User: The target is the Bacterial toxin 35 domain-containing protein from Bacillota.

Target sequence: MPSSKVHDAIGKLNSNQIKHIINGSKKSNHQWEKLVPDKNWGKIKEIIIDVMHNGADIPYKSVSSRVKMVNGQLVQVTYKKLPDGTIRISDAWVK

Starting nanobody, numbered sequentially: QVQLVESGGGSVQAGGSLRLSCAASGYNLNDYIVAWFRQAPGKGDERVAVIISKYGVTNYADSVKGRFTISQDNAKNTVYLQMNSLKPEDTALYYCASIPILAPPSSLWNWGQGTQVTVSS

Predicted starting complex, target first:
């Protein structure tokens, strides 16, 4: 996936979306501490960029996703491809 | 009742090969992500290979890339790990695990009990 589309998608995430990616919900922990012990967004963001560039594309429910093994953990990033060819990242977690 | 059963472990000299099997019962692995893990003495668990057979996806740890091959036979509901050019540092308890492809975040993997691989110099 092109670097510029991935960087644009990351730049469009607001603070609430970033908090959700980092922490998940009460029922759905995203397990980022397995790769990033302090859950630093800068490091998590770099992993998401890597997965979007280098991961394998598979469907996930009603959206698209990319999956990649990163330092022994399987990371999944979900996204939508909009009609104009831009992408919107929706979520990301460690499986 | 779902189960994963590993087999094919044993002792081999460095440079040798082994093929591990992970047979599933109670569910169809084609709807699952399957991974091989290993636990070496004094080390944490390492995920060495992943397969998502439904989408033709495989992924490997850098430590085994080029030496190990994961594959899946859906007719036998079995995942294999072909281990070539084995090194003493590959000595570990090897075990497989599965999780549904569509599992939500924080879903638990289903684990096998493991098979021992010992590589001597």
């Amino acid at each position: 996936m092109p670097s510029s589309k991935v960087h644009d998608a990351i730049g469009k995430l607001n603070s609430n979306q970033i908090k959700h990616i980092i922490n998940g919900s009460k029922k759905s922990n995203h397990q980022w501490e397995k790769l990033v012990p302090d859950k630093n967004w800068g490091k998590i963001k770099e992993i998401i960029i890597d997965v979007m560039h280098n991961g394998a594309d598979i469907p996930y429910k009603s959206v698209s996703s990319r999956v990649k093994m990163v330092n022994g953990q399987l990371v999944q990033v979900t996204y939508k491809k909009l009609p104009d060819g831009t992408i919107r990242i929706s979520d990301a977690w460690v499986k | 009742q779902v189960q994963l059963v590993e087999s094919g472990g044993g002792s081999v000299q460095a440079g040798g090969s082994l093929r591990l099997s992970c047979a599933a019962s109670g569910y169809n692995l084609n709807d699952y992500i399957v991974a091989w893990f290993r636990q070496a003495p004094g080390k944490g668990d390492e995920r060495v290979a992943v397969i998502i057979s439904k989408y033709g996806v495989t992924n490997y740890a850098d430590s085994v890339k080029g030496r190990f091959t994961i594959s899946q036979d859906n007719a036998k509901n079995t995942v294999y790990l072909q281990m070539n050019s084995l090194k003493p540092e590959d000595t570990a308890l090897y075990y497989c695990a599965s999780i549904p492809i569509l599992a939500p975040p924080s879903s638990l993997w289903n684990w096998g009990q493991g098979t021992q691989v010992t590589v001597s110099s």

Expert: All the structures and effects discussed here are model predictions, and none has been tested experimentally.

User: Summarise the binding consequence of the P105L variant for the target.

Expert: Greatly reduced binding is predicted. The binder's Pro105, in CDR3, rests against target His30 and Trp93, and its backbone hydrogen-bonds to target Ser28. With leucine, the model cannot place the binder reliably. Proline's compact ring may both fit this spot and hold the loop in shape.

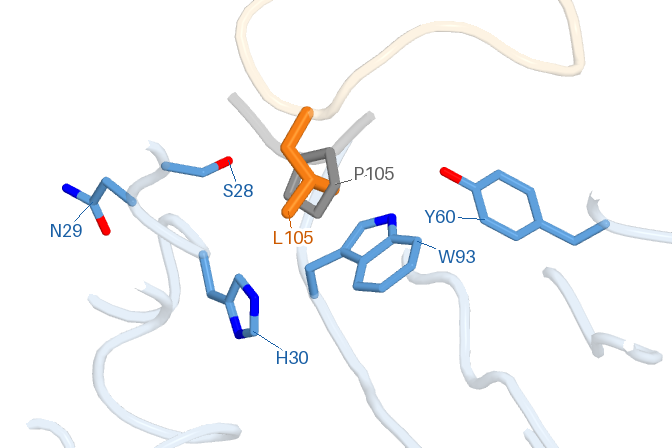
P105L near target Ser28, His30 and Trp93, with the old side chain gray, the new one orange and target residues blue. In every panel, a dashed line is a polar contact in that particular model; the text follows the consensus of the predictions, so the two can differ.

User: What's the binding verdict on I33D?

Expert: Unfavorable: weaker predicted binding. Ile33, in the binder's CDR1, lies against target Leu74 and Lys95. Aspartate forms a salt bridge with Lys95 but gives up Leu74, so the charge pair apparently cannot make up for the nonpolar packing.

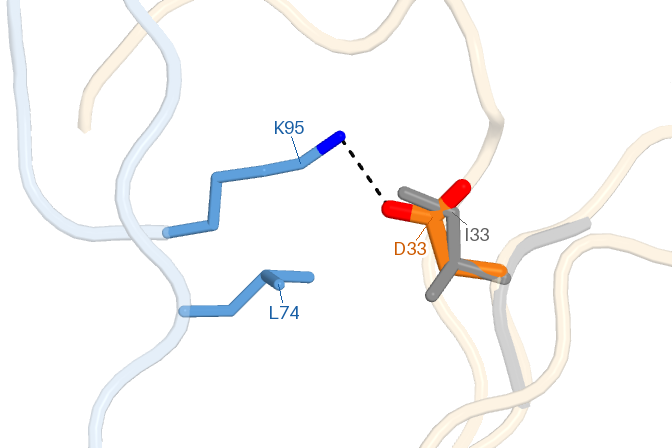
I33D beside target Leu74 and Lys95.

User: If N28S/S106G is introduced, what happens to binding?

Expert: Predicted binding increases, and this variant becomes the parent. Binder position 28, in CDR1, has no lasting target contact either way. In CDR3, Ser106 leans on target Ser28 and Asn29, whereas Gly106 makes a backbone-to-backbone hydrogen bond with Asn29. Glycine's flexibility may allow that pairing, though the two swaps aren't separated here.

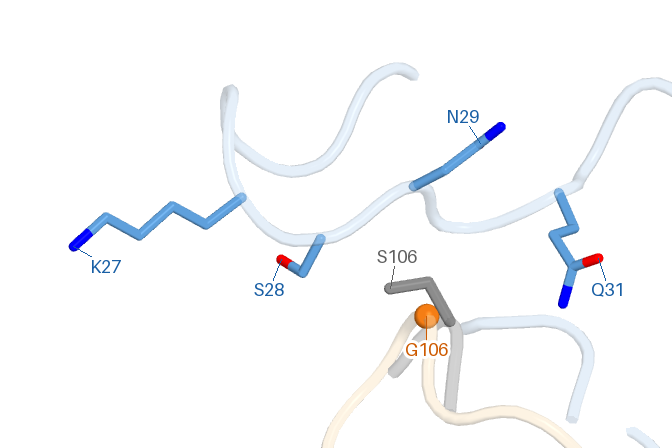
S106G near target Ser28 and Asn29.

User: Could you estimate whether I52L strengthens, weakens or preserves binding?

Expert: Weakens, by this estimate. The binder's Ile52, in CDR2, only grazes target Ile58 and Val67, while leucine sits more firmly against Ile58. The contacts don't explain the decline.

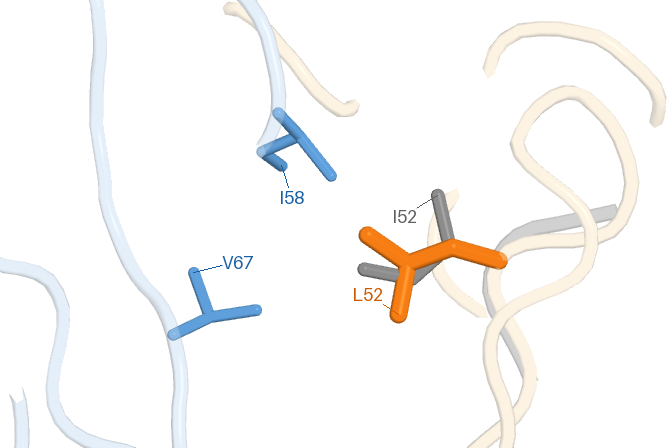
I52L near target Ile58 and Val67.

User: What's the binding outcome of V57W/P105V?

Expert: A predicted reduction. In the binder's CDR2, Trp57 keeps valine's contact with target Ala56 and reaches Leu74, while Val105 retains target Trp93 but trades His30 for Ser28. Binder Arg47 gains a hydrogen bond to the target's Lys95 backbone, and binder Ile52 meets target Ile58. However, binder Ile33 leaves Lys95 and Gly106 loses its bond to target Asn29. Either swap could be responsible.

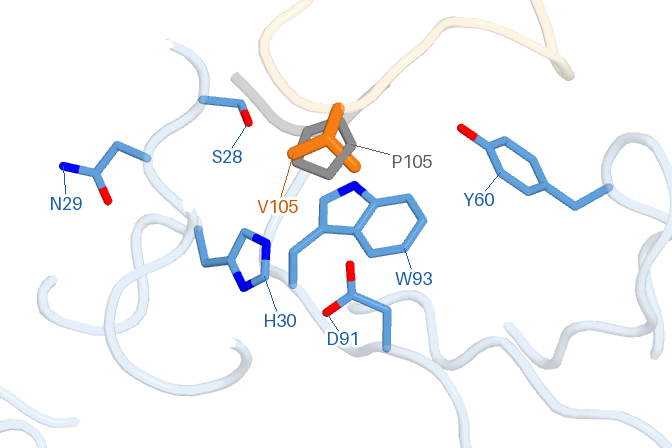
P105V near target Ser28, His30 and Trp93.

User: Summarise what P100L/I101L does to binding.

Expert: Reduced binding, the model says. Before and after, these CDR3 residues only skim the target: position 100 at Lys95, and position 101 at Ile58, Tyr60, Gln76 and Lys95. Since the contacts stay the same, the cost may lie in the loop's shape.

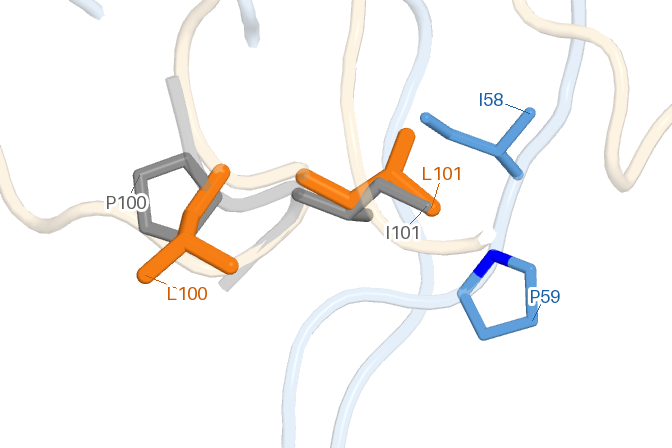
P100L/I101L near target Ile58 and Pro59.

User: What's the verdict on P105N/W109Q?

Expert: Strongly unfavorable: much weaker predicted binding. Binder Asn105 keeps target His30 and Trp93 and adds hydrogen bonds to Ser28 and the Asn29 backbone. Binder Arg47, Asn59 and Ala103 also gain hydrogen bonds. But Gln109, in CDR3, loses tryptophan's packing against target Leu74 and Lys95, and Gly106 loses its Asn29 bond. Extra polar contacts seem a poor substitute for the two rings, though the blame can't be divided.

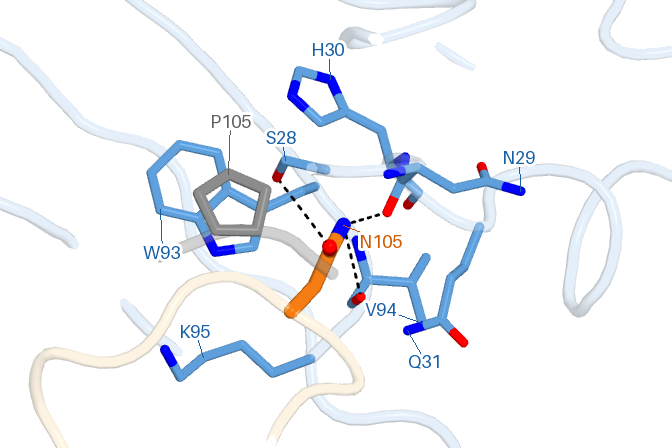
P105N near target Ser28, Asn29, His30 and Trp93.

User: With L102S/A103F, what happens to binding?

Expert: Binding is expected to decrease. In the binder's CDR3, Leu102 lies against target Tyr60 and Lys61, which serine hardly reaches. Ala103's backbone hydrogen bond to Tyr60 gives way to one from Phe103 to target Lys95, and binder Ile101 bonds to Lys95 too. This suggests the loop shifts away from Tyr60, through either swap or both.

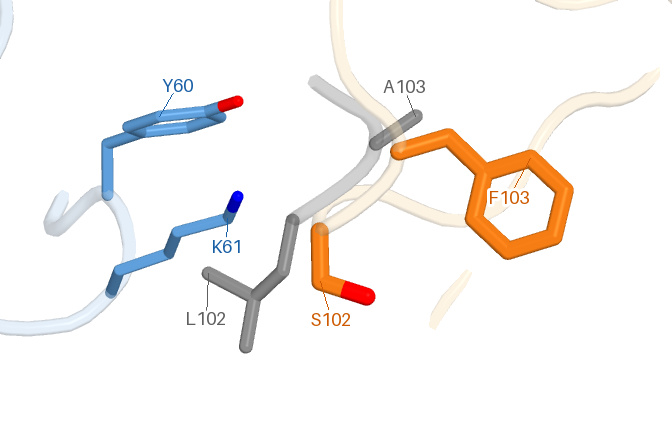
L102S/A103F near target Tyr60 and Lys61.

User: What's your best estimate for Y55W/V57T?

Expert: It weakens binding greatly, by this estimate. In the binder's CDR2, Trp55 covers target Ile58 and Pro59 just as tyrosine does. Thr57 loses valine's contact with target Ala56, plausibly because a hydroxyl suits that small nonpolar spot less than a methyl. This pair alone can't show each swap's share.

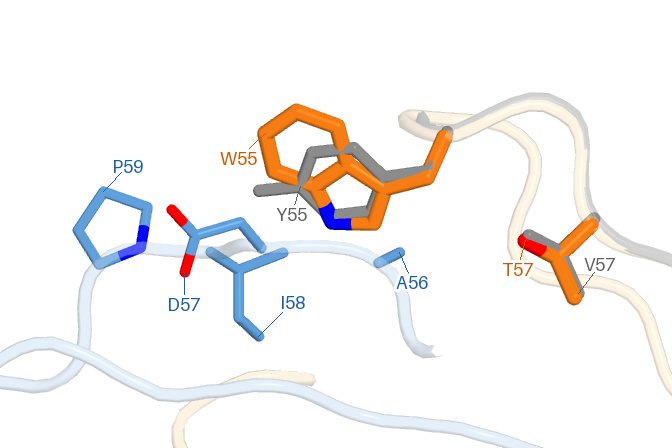
Y55W/V57T near target Ala56, Ile58 and Pro59, with the old binder laid onto the new pose.

User: What's the binding outcome of S28N/P104E?

Expert: No meaningful shift is predicted, so the parent stays. Binder position 28 remains without a steady partner. Pro104, in CDR3, just brushes target Tyr60 and Lys61, and glutamate forms a salt bridge with Lys61. That gain may be offset by the cost of shedding water or losing proline's stiffness.

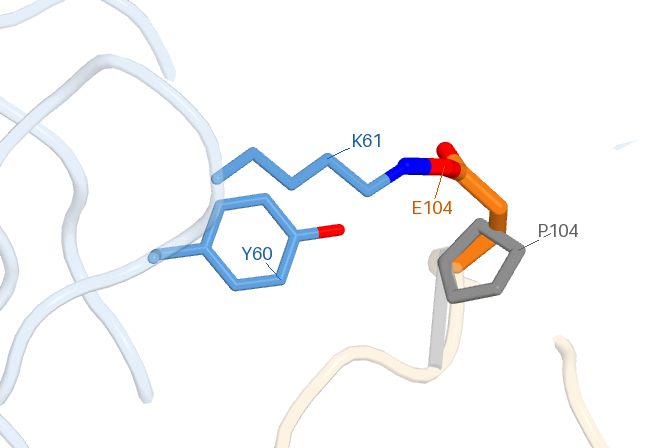
P104E beside target Tyr60 and Lys61.

User: Summarise the binding consequence of I52N/G106S.

Expert: Sharply reduced binding is predicted. Binder Asn52 loses isoleucine's light contacts with target Ile58 and Val67. Ser106 still hydrogen-bonds to the target's Asn29 backbone, but the backbone-to-backbone pairing is gone. Binder Pro105 picks up target Ser28, while Ile33 leaves target Lys95. A polar residue facing a nonpolar patch and the loss of glycine could each contribute.

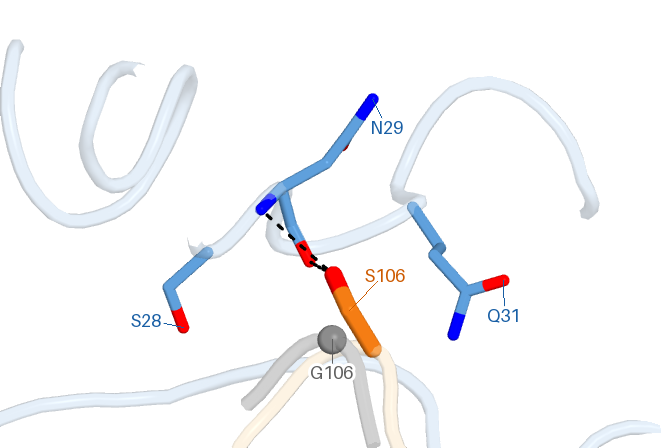
G106S near target Ser28 and Asn29.

User: What's the binding verdict on I33L?

Expert: Unfavorable: weaker binding in the model. Leucine at binder position 33 keeps target Leu74 but loses Lys95. Aspartate keeps only Lys95, so isoleucine's advantage seems to be a shape that reaches both.

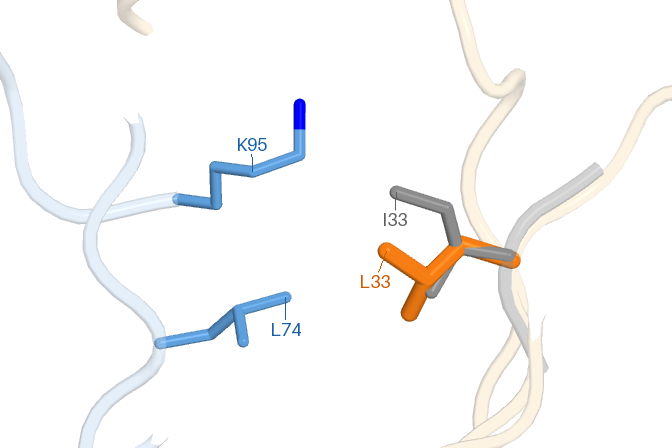
I33L beside target Leu74 and Lys95.

User: If Y55W goes in alone, what happens?

Expert: Predicted binding decreases. Binder Trp55 still lies on target Ile58 and Pro59, and binder Ala103 gains a backbone hydrogen bond to target Lys95, so the contacts offer no clear cause. The decline is smaller than with Y55W/V57T, suggesting that V57T carries its own cost.

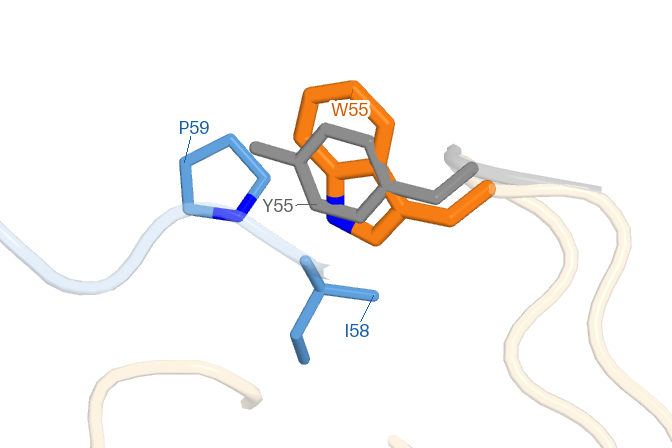
Y55W beside target Ile58 and Pro59.

User: Would you estimate that Y55R strengthens, weakens or preserves binding?

Expert: Weakens, by this estimate. Arginine makes only glancing contact with target Asp57 and Pro59, with no salt bridge. Binder Ile52 and Ile101 now meet target Ile58 and Pro59 respectively, but Gly106 loses its bond to target Asn29. With tryptophan also falling short, this patch seems to prefer a ring of tyrosine's size.

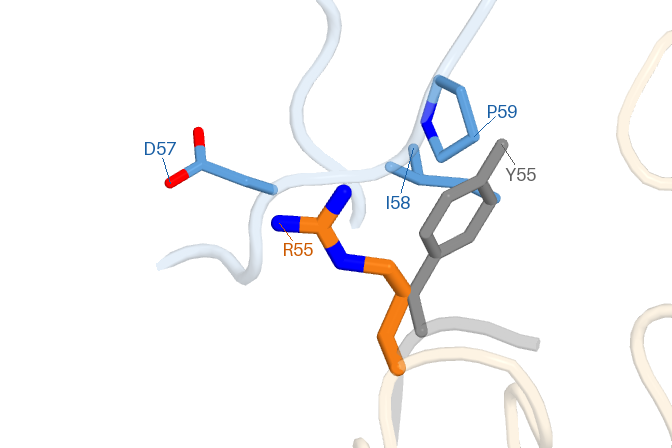
Y55R near target Asp57, Ile58 and Pro59.

User: What's the binding outcome of L102D?

Expert: A predicted improvement, making this the new parent. Binder Asp102 gives up leucine's contact with target Tyr60, but stays against Lys61 and hydrogen-bonds to its backbone. Binder Asn59, in CDR2, also gains a hydrogen bond to the target's Met69 backbone. A short acidic side chain probably suits this spot by accepting a backbone hydrogen bond near a positive charge.

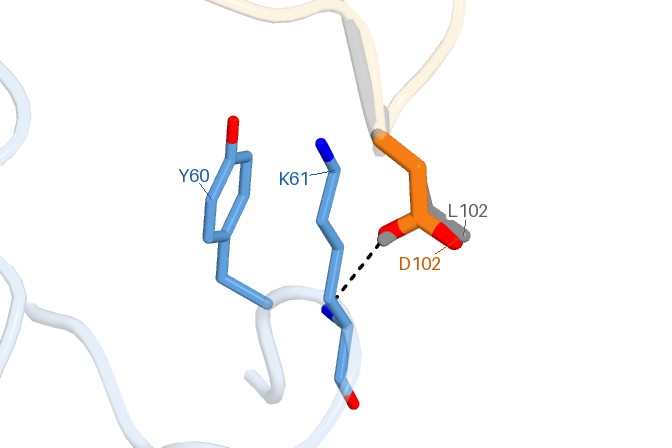
L102D beside target Tyr60 and Lys61.

User: Summarise the effect of A103L on binding.

Expert: Greatly reduced binding is expected. As with phenylalanine, the binder's backbone at 103 switches its hydrogen bond from target Tyr60 to Lys95, and binder Ile101 also bonds to Lys95. Gly106 loses its pairing with target Asn29 as well. The larger side chain probably displaces CDR3.

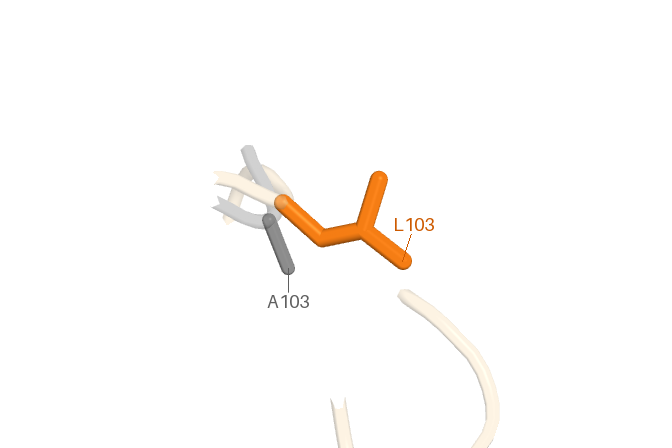
A103L, with no target residue close enough to be drawn.

User: What's the verdict on A103N?

Expert: Strongly unfavorable: much weaker predicted binding. Binder Asn103 keeps the backbone bond to target Tyr60 and adds a hydrogen bond to Lys95, while binder Asn59 loses its bond to target Met69. Keeping the Tyr60 bond is therefore not enough. Every replacement here is larger than alanine, so limited room is a plausible common cause.

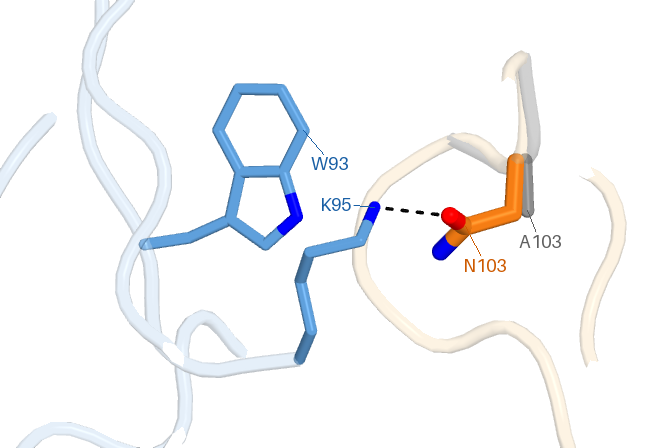
A103N near target Trp93 and Lys95.

User: And with T58I, what happens to binding?

Expert: Predicted binding stays put, and the swap is not kept. Neither threonine nor isoleucine at binder position 58, in CDR2, makes steady contact with the target, which probably explains the indifference.

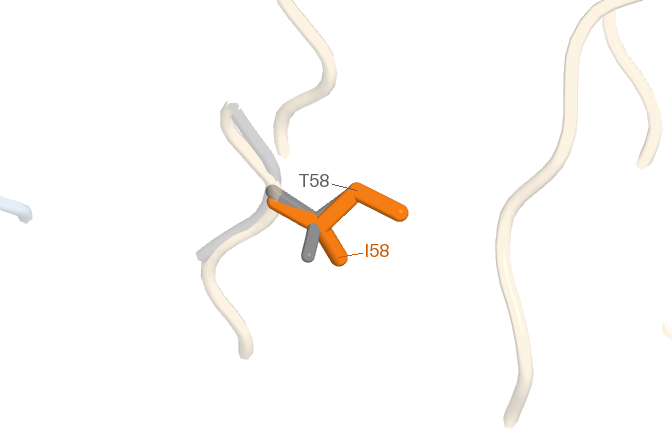
T58I, with no target residue close enough to be drawn.

User: Which design comes out best overall?

Expert: The one carrying N28S/L102D/S106G. It is predicted to bind far better than the starting nanobody, with moderate confidence in the modelled interface.

Final sequence: QVQLVESGGGSVQAGGSLRLSCAASGYSLNDYIVAWFRQAPGKGDERVAVIISKYGVTNYADSVKGRFTISQDNAKNTVYLQMNSLKPEDTALYYCASIPIDAPPGSLWNWGQGTQVTVSS

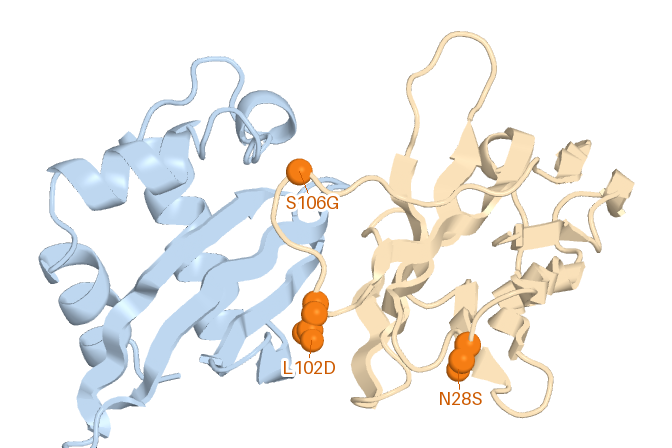
The final complex, with the target pale blue, the binder pale orange and side chains that differ from the start as orange spheres.

User: What does this target want from a binder?

Expert: The predictions favor a compact CDR3 that makes hydrogen bonds involving the backbone. Binder Asp102 bonds to the backbone of target Lys61, a small Ala103 bonds to Tyr60, and Pro105 sits against His30 and Trp93. Binder Gly106 pairs with target Asn29, although its benefit is never isolated.

Around that loop, they favor closely fitted nonpolar and aromatic side chains: binder Ile33 on target Leu74 and Lys95, Tyr55 on Ile58 and Pro59, Val57 on Ala56, and Trp109 on Lys95. Binder Ile52 is worth keeping despite its light contact. Three positions that are never swapped also contribute. Binder Val50 meets target Leu74, Asn59 bonds to the Met69 backbone, and framework Arg47 touches Met69 and bonds to the backbones of Gly72 and Lys95.

The predictions argue against enlarging binder Ala103, replacing Pro105, or trading nonpolar packing for a salt bridge at position 33. Even isoleucine-to-leucine swaps at 33 and 52 lower predicted binding, while binder positions 28, 58 and 104 appear more tolerant. An added hydrogen bond or charge pair is no guarantee of a gain, especially when existing contacts are lost.